Researcher: The target is a BLUF domain-containing protein from Salipiger, possibly just one domain of it, and the binder is a 78-residue minibinder.

Target: MIYQLLYTSVARFPRGHSSDLDILHHSMNRNPARGISGHLLRDERGFCHVIEGPKDPVRWLFARIRQDWRHSRVIERMNREVPERSFPSFTMGYGTLNPEDAAFLSRCYLDGDHGAVLAFRRVGRLAAAG

Starting binder: MEYNFDFDPDSDEGAAELKQAIAALARRNPRFFRQLAAIYAIPVSDFDITEFLSNSSRDELRRIVKFAKSYARRYLGQ

This is the structural model for those sequences.
């Protein structure tokens, strides 16, 4: 089983700031050894991030993410377990979160298990697109 | 498939070599190109990697080099 976790947060730096490179650099160095993959979405307000892998490593990583000074208001929106990954093994993608997808995801956060299915599927499609 | 990032970013020659290596990586790896554009909030259709790198400060270049090295190691087997 693969444990998936989605959180949102408010970025401390404006969009386009190179601090996001540091986030990806650290992710690419640390995540593969723990079997973690995912996709990081960025808009003007902040982040929407899916991380997936073995449950204990993912929970450990999220605890560290919550302490990261580069964002605030870190909210775990949802989690689930699925039989297979949504993101290629040992990858961490990065993409723009457009307003339409941000609105869609916000509605998913209010819709329980059904919202979780839709949210993780949407982020998976965004990651596959590019 | 090997990209060489072993240059001094603080010298003019080293910085030029690093920019060439980063541009070569981006030309051969569309995902790297798109991720870099997204990080800097530049639409992919407007993203000229050569012009972008020519305008980058040494501090920005050092950060991009770190990202590029990690990318090459993780996804390209370097």

Where does the binder sit?

Modeller: Its second and fourth helices lie against a target helix spanning roughly Ser18 to Pro32, the loop around Arg15, and the stretch from Thr91 to Tyr94. The site mixes greasy side chains such as Leu21, Leu24 and Met28 with polar ones such as Ser18, Asp22 and His25. All structures and binding changes here are computed, not measured. Each step is compared with the baseline, the best design so far.

Researcher: Is the Y40N variant predicted to be a stronger binder?

Modeller: No, a weaker one. The binder's Tyr40, in helix 2, rests against target Ser18 and Leu21. Asparagine reaches neither and only grazes target Gly16, so losing the ring's coverage probably explains the decline.

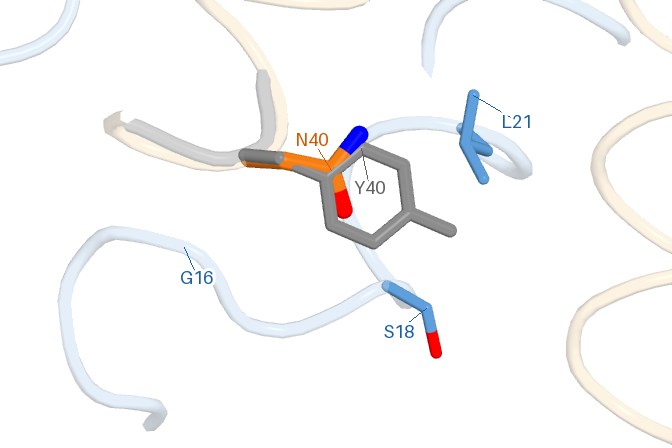
Y40N beside target Gly16, Ser18 and Leu21, with the old side chain gray, the new one orange and target residues blue. Here and below, any dashes link polar atoms that lie close in one sampled model; the discussion ignores those that don't recur across predictions.

Researcher: How would you categorise Y71A: affinity-enhancing, reducing or neutral?

Modeller: Affinity-reducing, in the prediction. Binder position 71, in helix 4, only brushes target Met28 with either side chain. The binder's Tyr75 loses its hydrogen bond to the target's Met92 backbone, so the ring may support its neighbours, though that is uncertain.

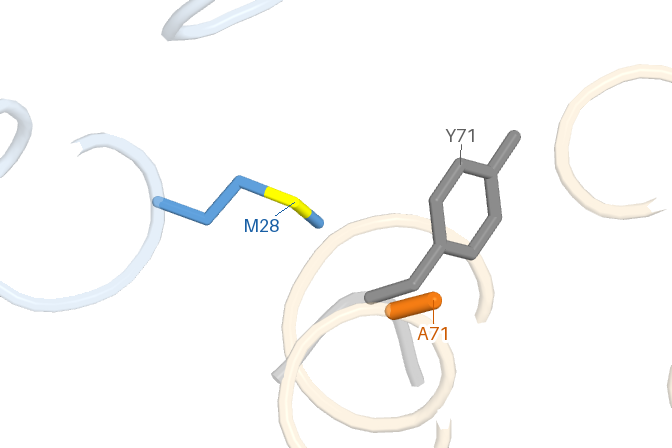
Y71A near target Met28.

Researcher: Is it fair to say A38T outperforms the baseline?

Modeller: No, predicted binding is on par. The binder's Ala38, in helix 2, lies against target Tyr94. Threonine keeps that contact, touches target Gly95 and makes a backbone hydrogen bond to target Arg15, while the bond from binder Tyr75 to target Met92 disappears. Gains and losses may cancel.

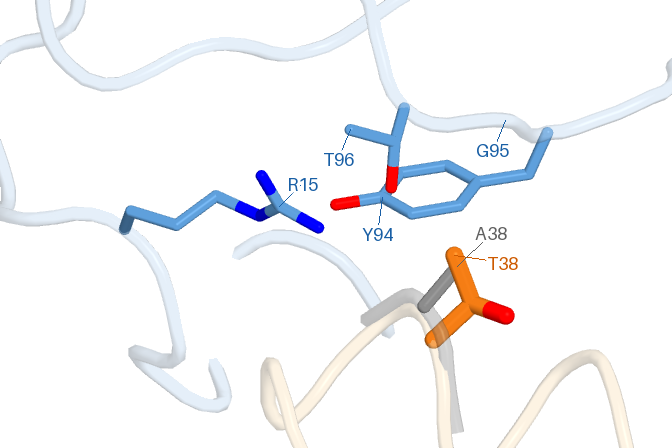
A38T with target Arg15, Tyr94 and Gly95.

Researcher: Does A41L bring about stronger binding?

Modeller: No, modelled binding weakens. The binder's Ala41 sits in a loop against target Arg15, and leucine reaches target Gly16 as well. Despite some new contacts elsewhere, binder Ile39, Ser70 and Arg74 lose their packing against target Leu24, Met28 and Pro32, respectively. The extra bulk seems to shift the binder.

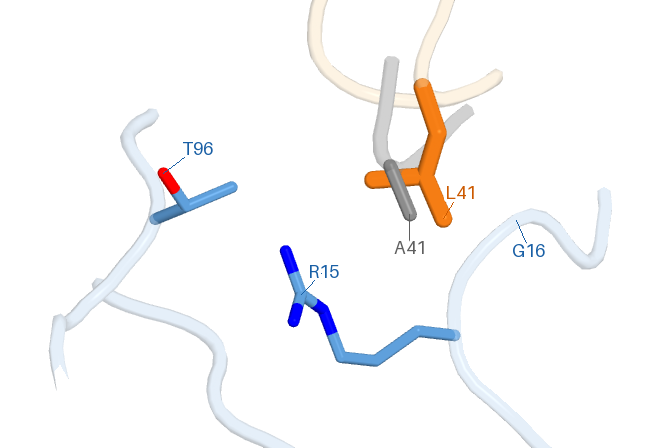
A41L with target Arg15 and Gly16.

Researcher: Is the Y40H variant a stronger binder?

Modeller: No, it is expected to bind about as well. Like tyrosine, histidine covers target Ser18 and Leu21, and it adds a hydrogen bond to Ser18. Binder Arg63 loses its own bond to that serine, and binder Arg74 and Tyr75 lose bonds to the target backbone. A ring appears to preserve packing that asparagine cannot, but Tyr40 stays.

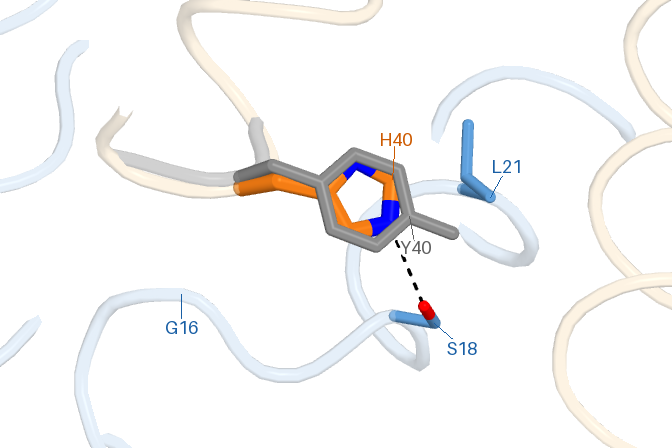
Y40H with target Ser18 and Leu21.

Researcher: Which category does I39Y fall into?

Modeller: Strongly affinity-reducing, as computed. The binder's Ile39, in helix 2, nestles among target Leu21, Leu24 and Tyr94. With tyrosine, the complex cannot be placed reliably, so there are no new contacts to read. The long, hydroxyl-tipped ring probably fits this hydrophobic patch badly.

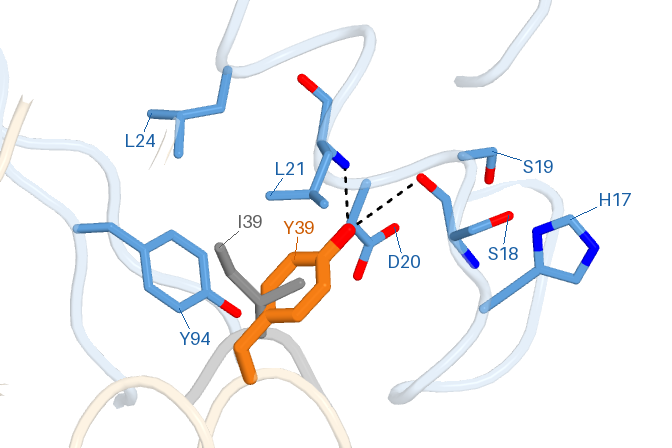
I39Y with target Leu21, Leu24 and Tyr94.

Researcher: Would you say I64S outperforms the baseline?

Modeller: No, it is predicted to underperform. Isoleucine and serine at this position in the binder's helix 4 both just skim target Leu21. However, binder Ile39 loses touch with target Leu24, suggesting that Ile64 helps hold the binder's hydrophobic face in shape.

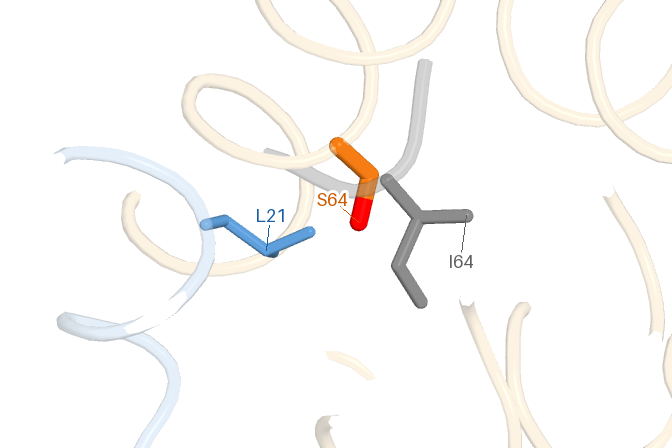
I64S near target Leu21.

Researcher: Does A41Q lead to stronger binding?

Modeller: No, predicted binding weakens. Glutamine keeps alanine's contact with target Arg15 and adds a hydrogen bond to it. Yet the same packing against target Leu24, Met28 and Pro32 is lost as with leucine. With a polar and a greasy replacement behaving alike, size is the likely problem.

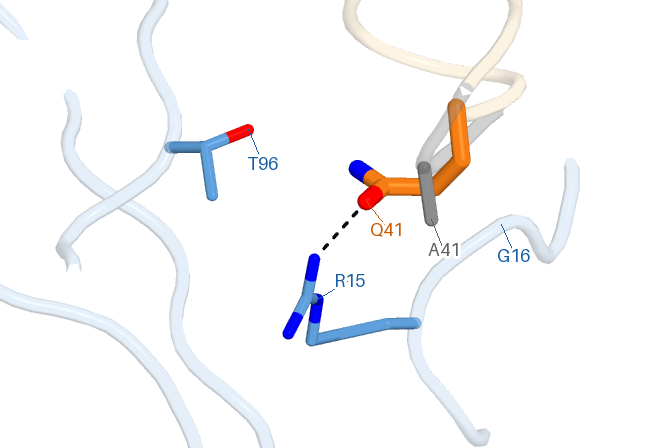
A41Q with target Arg15 and Gly16.

Researcher: Is the R63A variant a stronger binder?

Modeller: No, it binds about as well in the model. The binder's Arg63, in helix 4, hydrogen-bonds to target Ser18 and forms a salt bridge with target Asp22. Alanine gives up both, but binder Lys66 takes over the salt bridge, which may explain the tolerance.

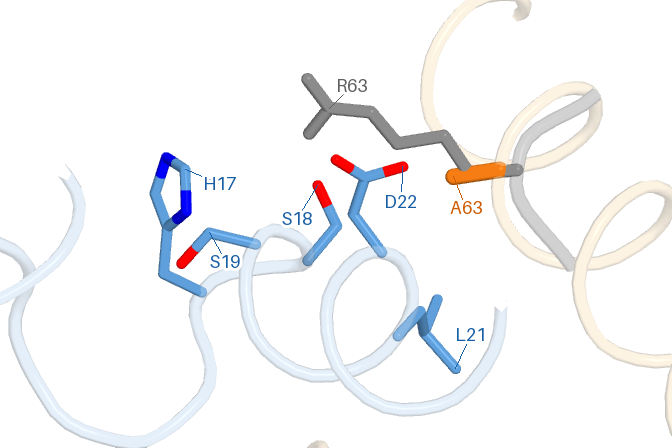
R63A with target Ser18, Leu21 and Asp22.

Researcher: How would you categorise E60D?

Modeller: Affinity-enhancing, by prediction, so it joins the baseline. At this position in the binder's helix 4, glutamate and aspartate both hydrogen-bond to target Ser18. Binder Arg63 also settles against target Asp22, but that happens in some weaker variants too. Perhaps the shorter acid holds the same bond with less flexibility to give up; the contacts alone don't settle it.

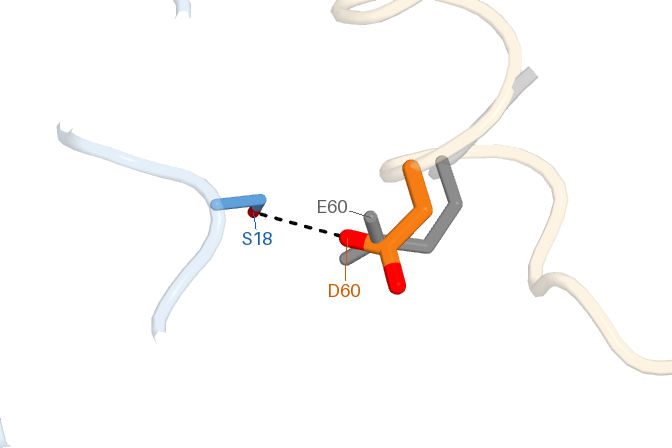
E60D with target Ser18.

Researcher: Is it accurate that D60Y outperforms this new baseline?

Modeller: No, it underperforms in the prediction. Tyrosine leans on target Ser18 without aspartate's hydrogen bond. Binder Arg63 also loses its bond to Ser18 and its contact with target Leu21. Binder Tyr40 picks up a bond to the serine, but a compact hydrogen-bond acceptor seems to suit position 60 better.

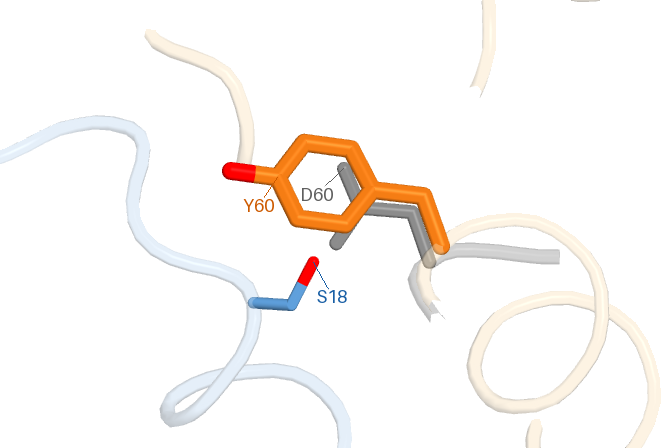
D60Y with target Ser18.

Researcher: Does Y40H strengthen binding with Asp60 in place?

Modeller: No, computed binding weakens. Histidine again keeps the ring contacts with target Ser18 and Leu21 and hydrogen-bonds to Ser18, while binder Arg63 loses its bond there. The exchange resembles the one that is neutral alongside Glu60, so the contacts don't explain the difference. A substitution tolerated in one background can cost something in another.

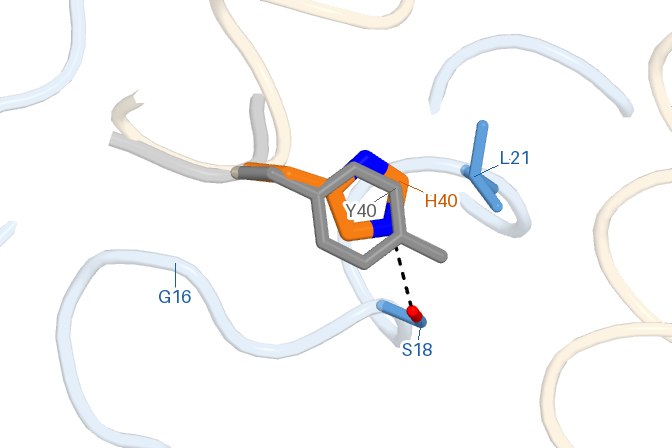
Y40H in the Asp60 design, with target Ser18 and Leu21.

Researcher: Is the R63K variant a stronger binder?

Modeller: No, it is predicted to bind about as well. Lysine keeps the salt bridge to target Asp22 and the contacts with target Ser18 and Leu21, dropping only the hydrogen bond to Ser18. That bond looks dispensable here. Arg63 stays.

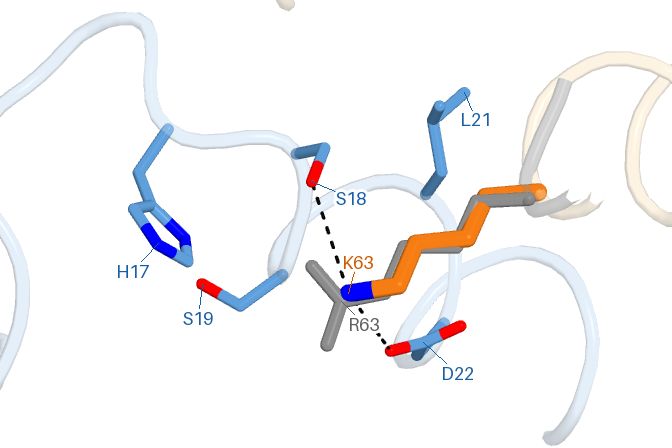
R63K with target Ser18, Leu21 and Asp22.

Researcher: Is I39R affinity-enhancing, reducing or neutral?

Modeller: Affinity-reducing by a wide margin, as modelled, and no trustworthy arrangement of the complex emerges. Arginine would bring a long, charged side chain to where isoleucine meets target Leu21, Leu24 and Tyr94. Taken with tyrosine, this suggests the patch needs something compact and nonpolar.

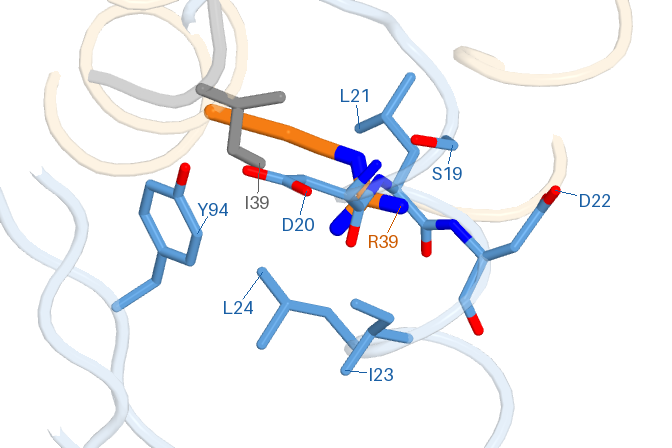
I39R laid onto the earlier design's pose, with target Leu21, Leu24 and Tyr94.

Researcher: Can we say R63H outperforms the baseline?

Modeller: No, it is expected to underperform. Histidine touches only target Ser18, giving up arginine's hold on target Leu21 and Asp22. Binder Tyr40 and Asp60 also lose their interactions with Ser18. Since alanine is tolerated in the earlier background, the ring's disturbance of its neighbours may matter more than the missing charge.

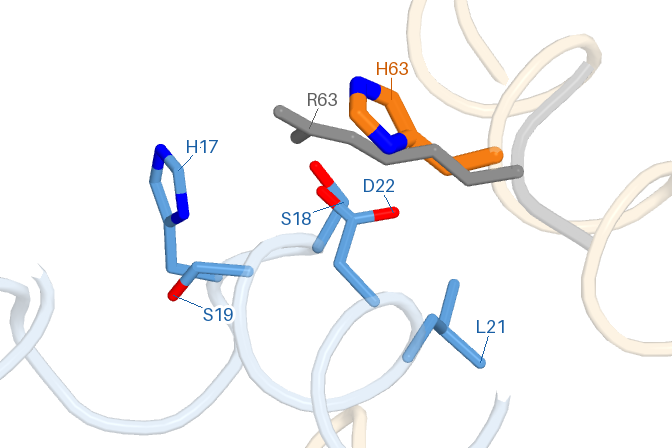
R63H with target Ser18, Leu21 and Asp22.

Researcher: Does K66H bring about stronger binding?

Modeller: No, predicted binding weakens. The binder's Lys66, in helix 4, lies along target His25 and makes a backbone hydrogen bond to it. Histidine keeps both interactions, so the contacts leave this decline unexplained.

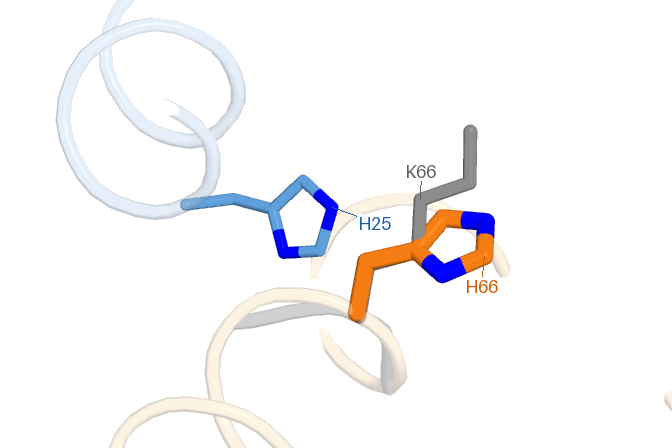
K66H with target His25.

Researcher: Is the K66L variant a stronger binder?

Modeller: No, modelled binding is about the same. Leucine still rests against target His25, though the backbone hydrogen bond goes. Positive charge seems unnecessary here, and an aliphatic chain, whether lysine's or leucine's, may fit better than a ring. Lys66 stays.

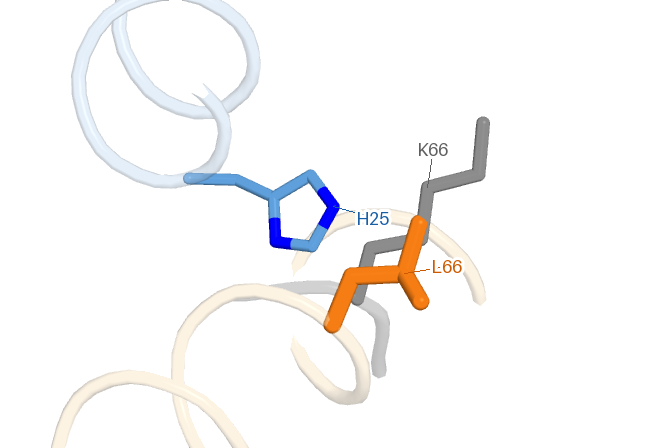
K66L with target His25.

Researcher: How would you categorise A38F?

Modeller: Sharply affinity-reducing, in the prediction. Phenylalanine keeps alanine's contact with target Tyr94 and gains a backbone hydrogen bond to target Arg15, while binder Arg74 bonds to the target's Phe90 backbone. Those gains give no sign of such a drop. As threonine is tolerated, crowding by the large ring is a plausible cause.

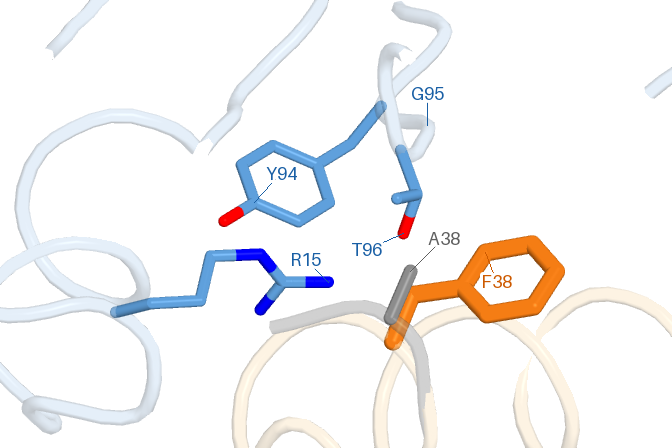
A38F with target Arg15 and Tyr94.

Researcher: Is it fair to say R74E outperforms the baseline?

Modeller: Yes, it is predicted to, and it is carried forward. The binder's Arg74, in helix 4, lies against target Pro32 and Thr91. Glutamate keeps both contacts and adds a hydrogen bond to Thr91. That bond may account for the gain, though the shorter chain and reversed charge could also contribute.

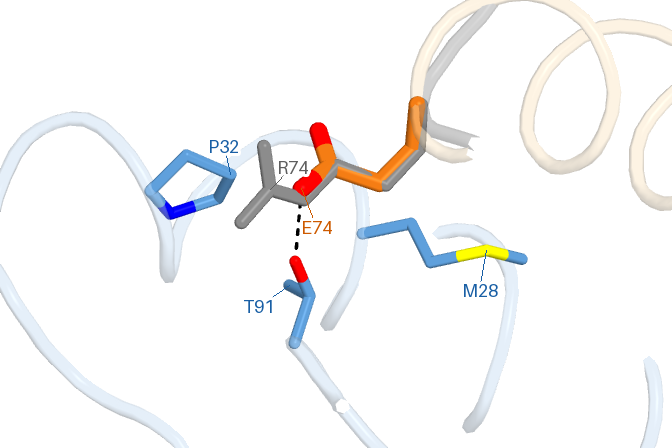
R74E with target Met28, Pro32 and Thr91.

Researcher: Which design comes out best overall?

Modeller: The one carrying E60D+R74E. It is predicted to bind far better than the starting design, with a confidently modelled interface.

Final binder: MEYNFDFDPDSDEGAAELKQAIAALARRNPRFFRQLAAIYAIPVSDFDITEFLSNSSRDDLRRIVKFAKSYAREYLGQ

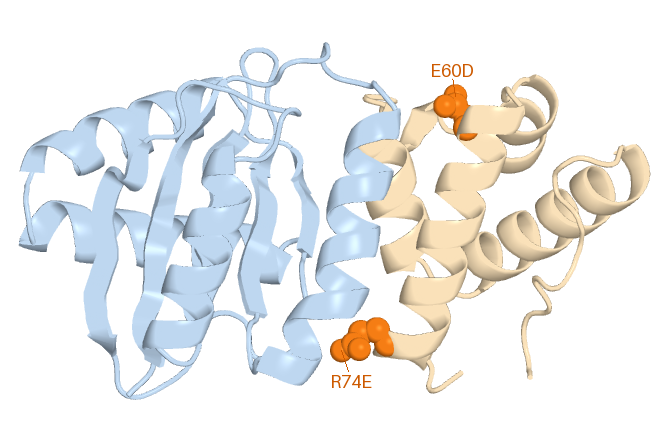
The final complex, with the target pale blue, the binder pale orange and the side chains that differ from the start as orange spheres.

Researcher: What does this target want from a binder?

Modeller: The predictions favor a snug hydrophobic centre with polar contacts at either end. At the centre, binder Ile39 meets target Leu21, Leu24 and Tyr94, while Phe67, which no step alters, covers target Leu21, Leu24 and Met28. Binder Tyr40 is the most dependable choice over target Ser18 and Leu21. Binder Ile64 and Tyr71 are worth keeping despite their slight contact with the target.

At the ends, the predictions favor aspartate at binder position 60, bonded to target Ser18, and glutamate at 74, bonded to target Thr91. Binder position 63 accepts arginine or lysine opposite target Asp22, and even alanine in the starting design. Position 66 accepts lysine or leucine against target His25.

They favor small side chains at binder positions 38 and 41, and they disfavor histidine at 63 or 66 and tyrosine at 60. The largest predicted losses come from phenylalanine at 38 and from tyrosine or arginine at 39, so avoid those above all.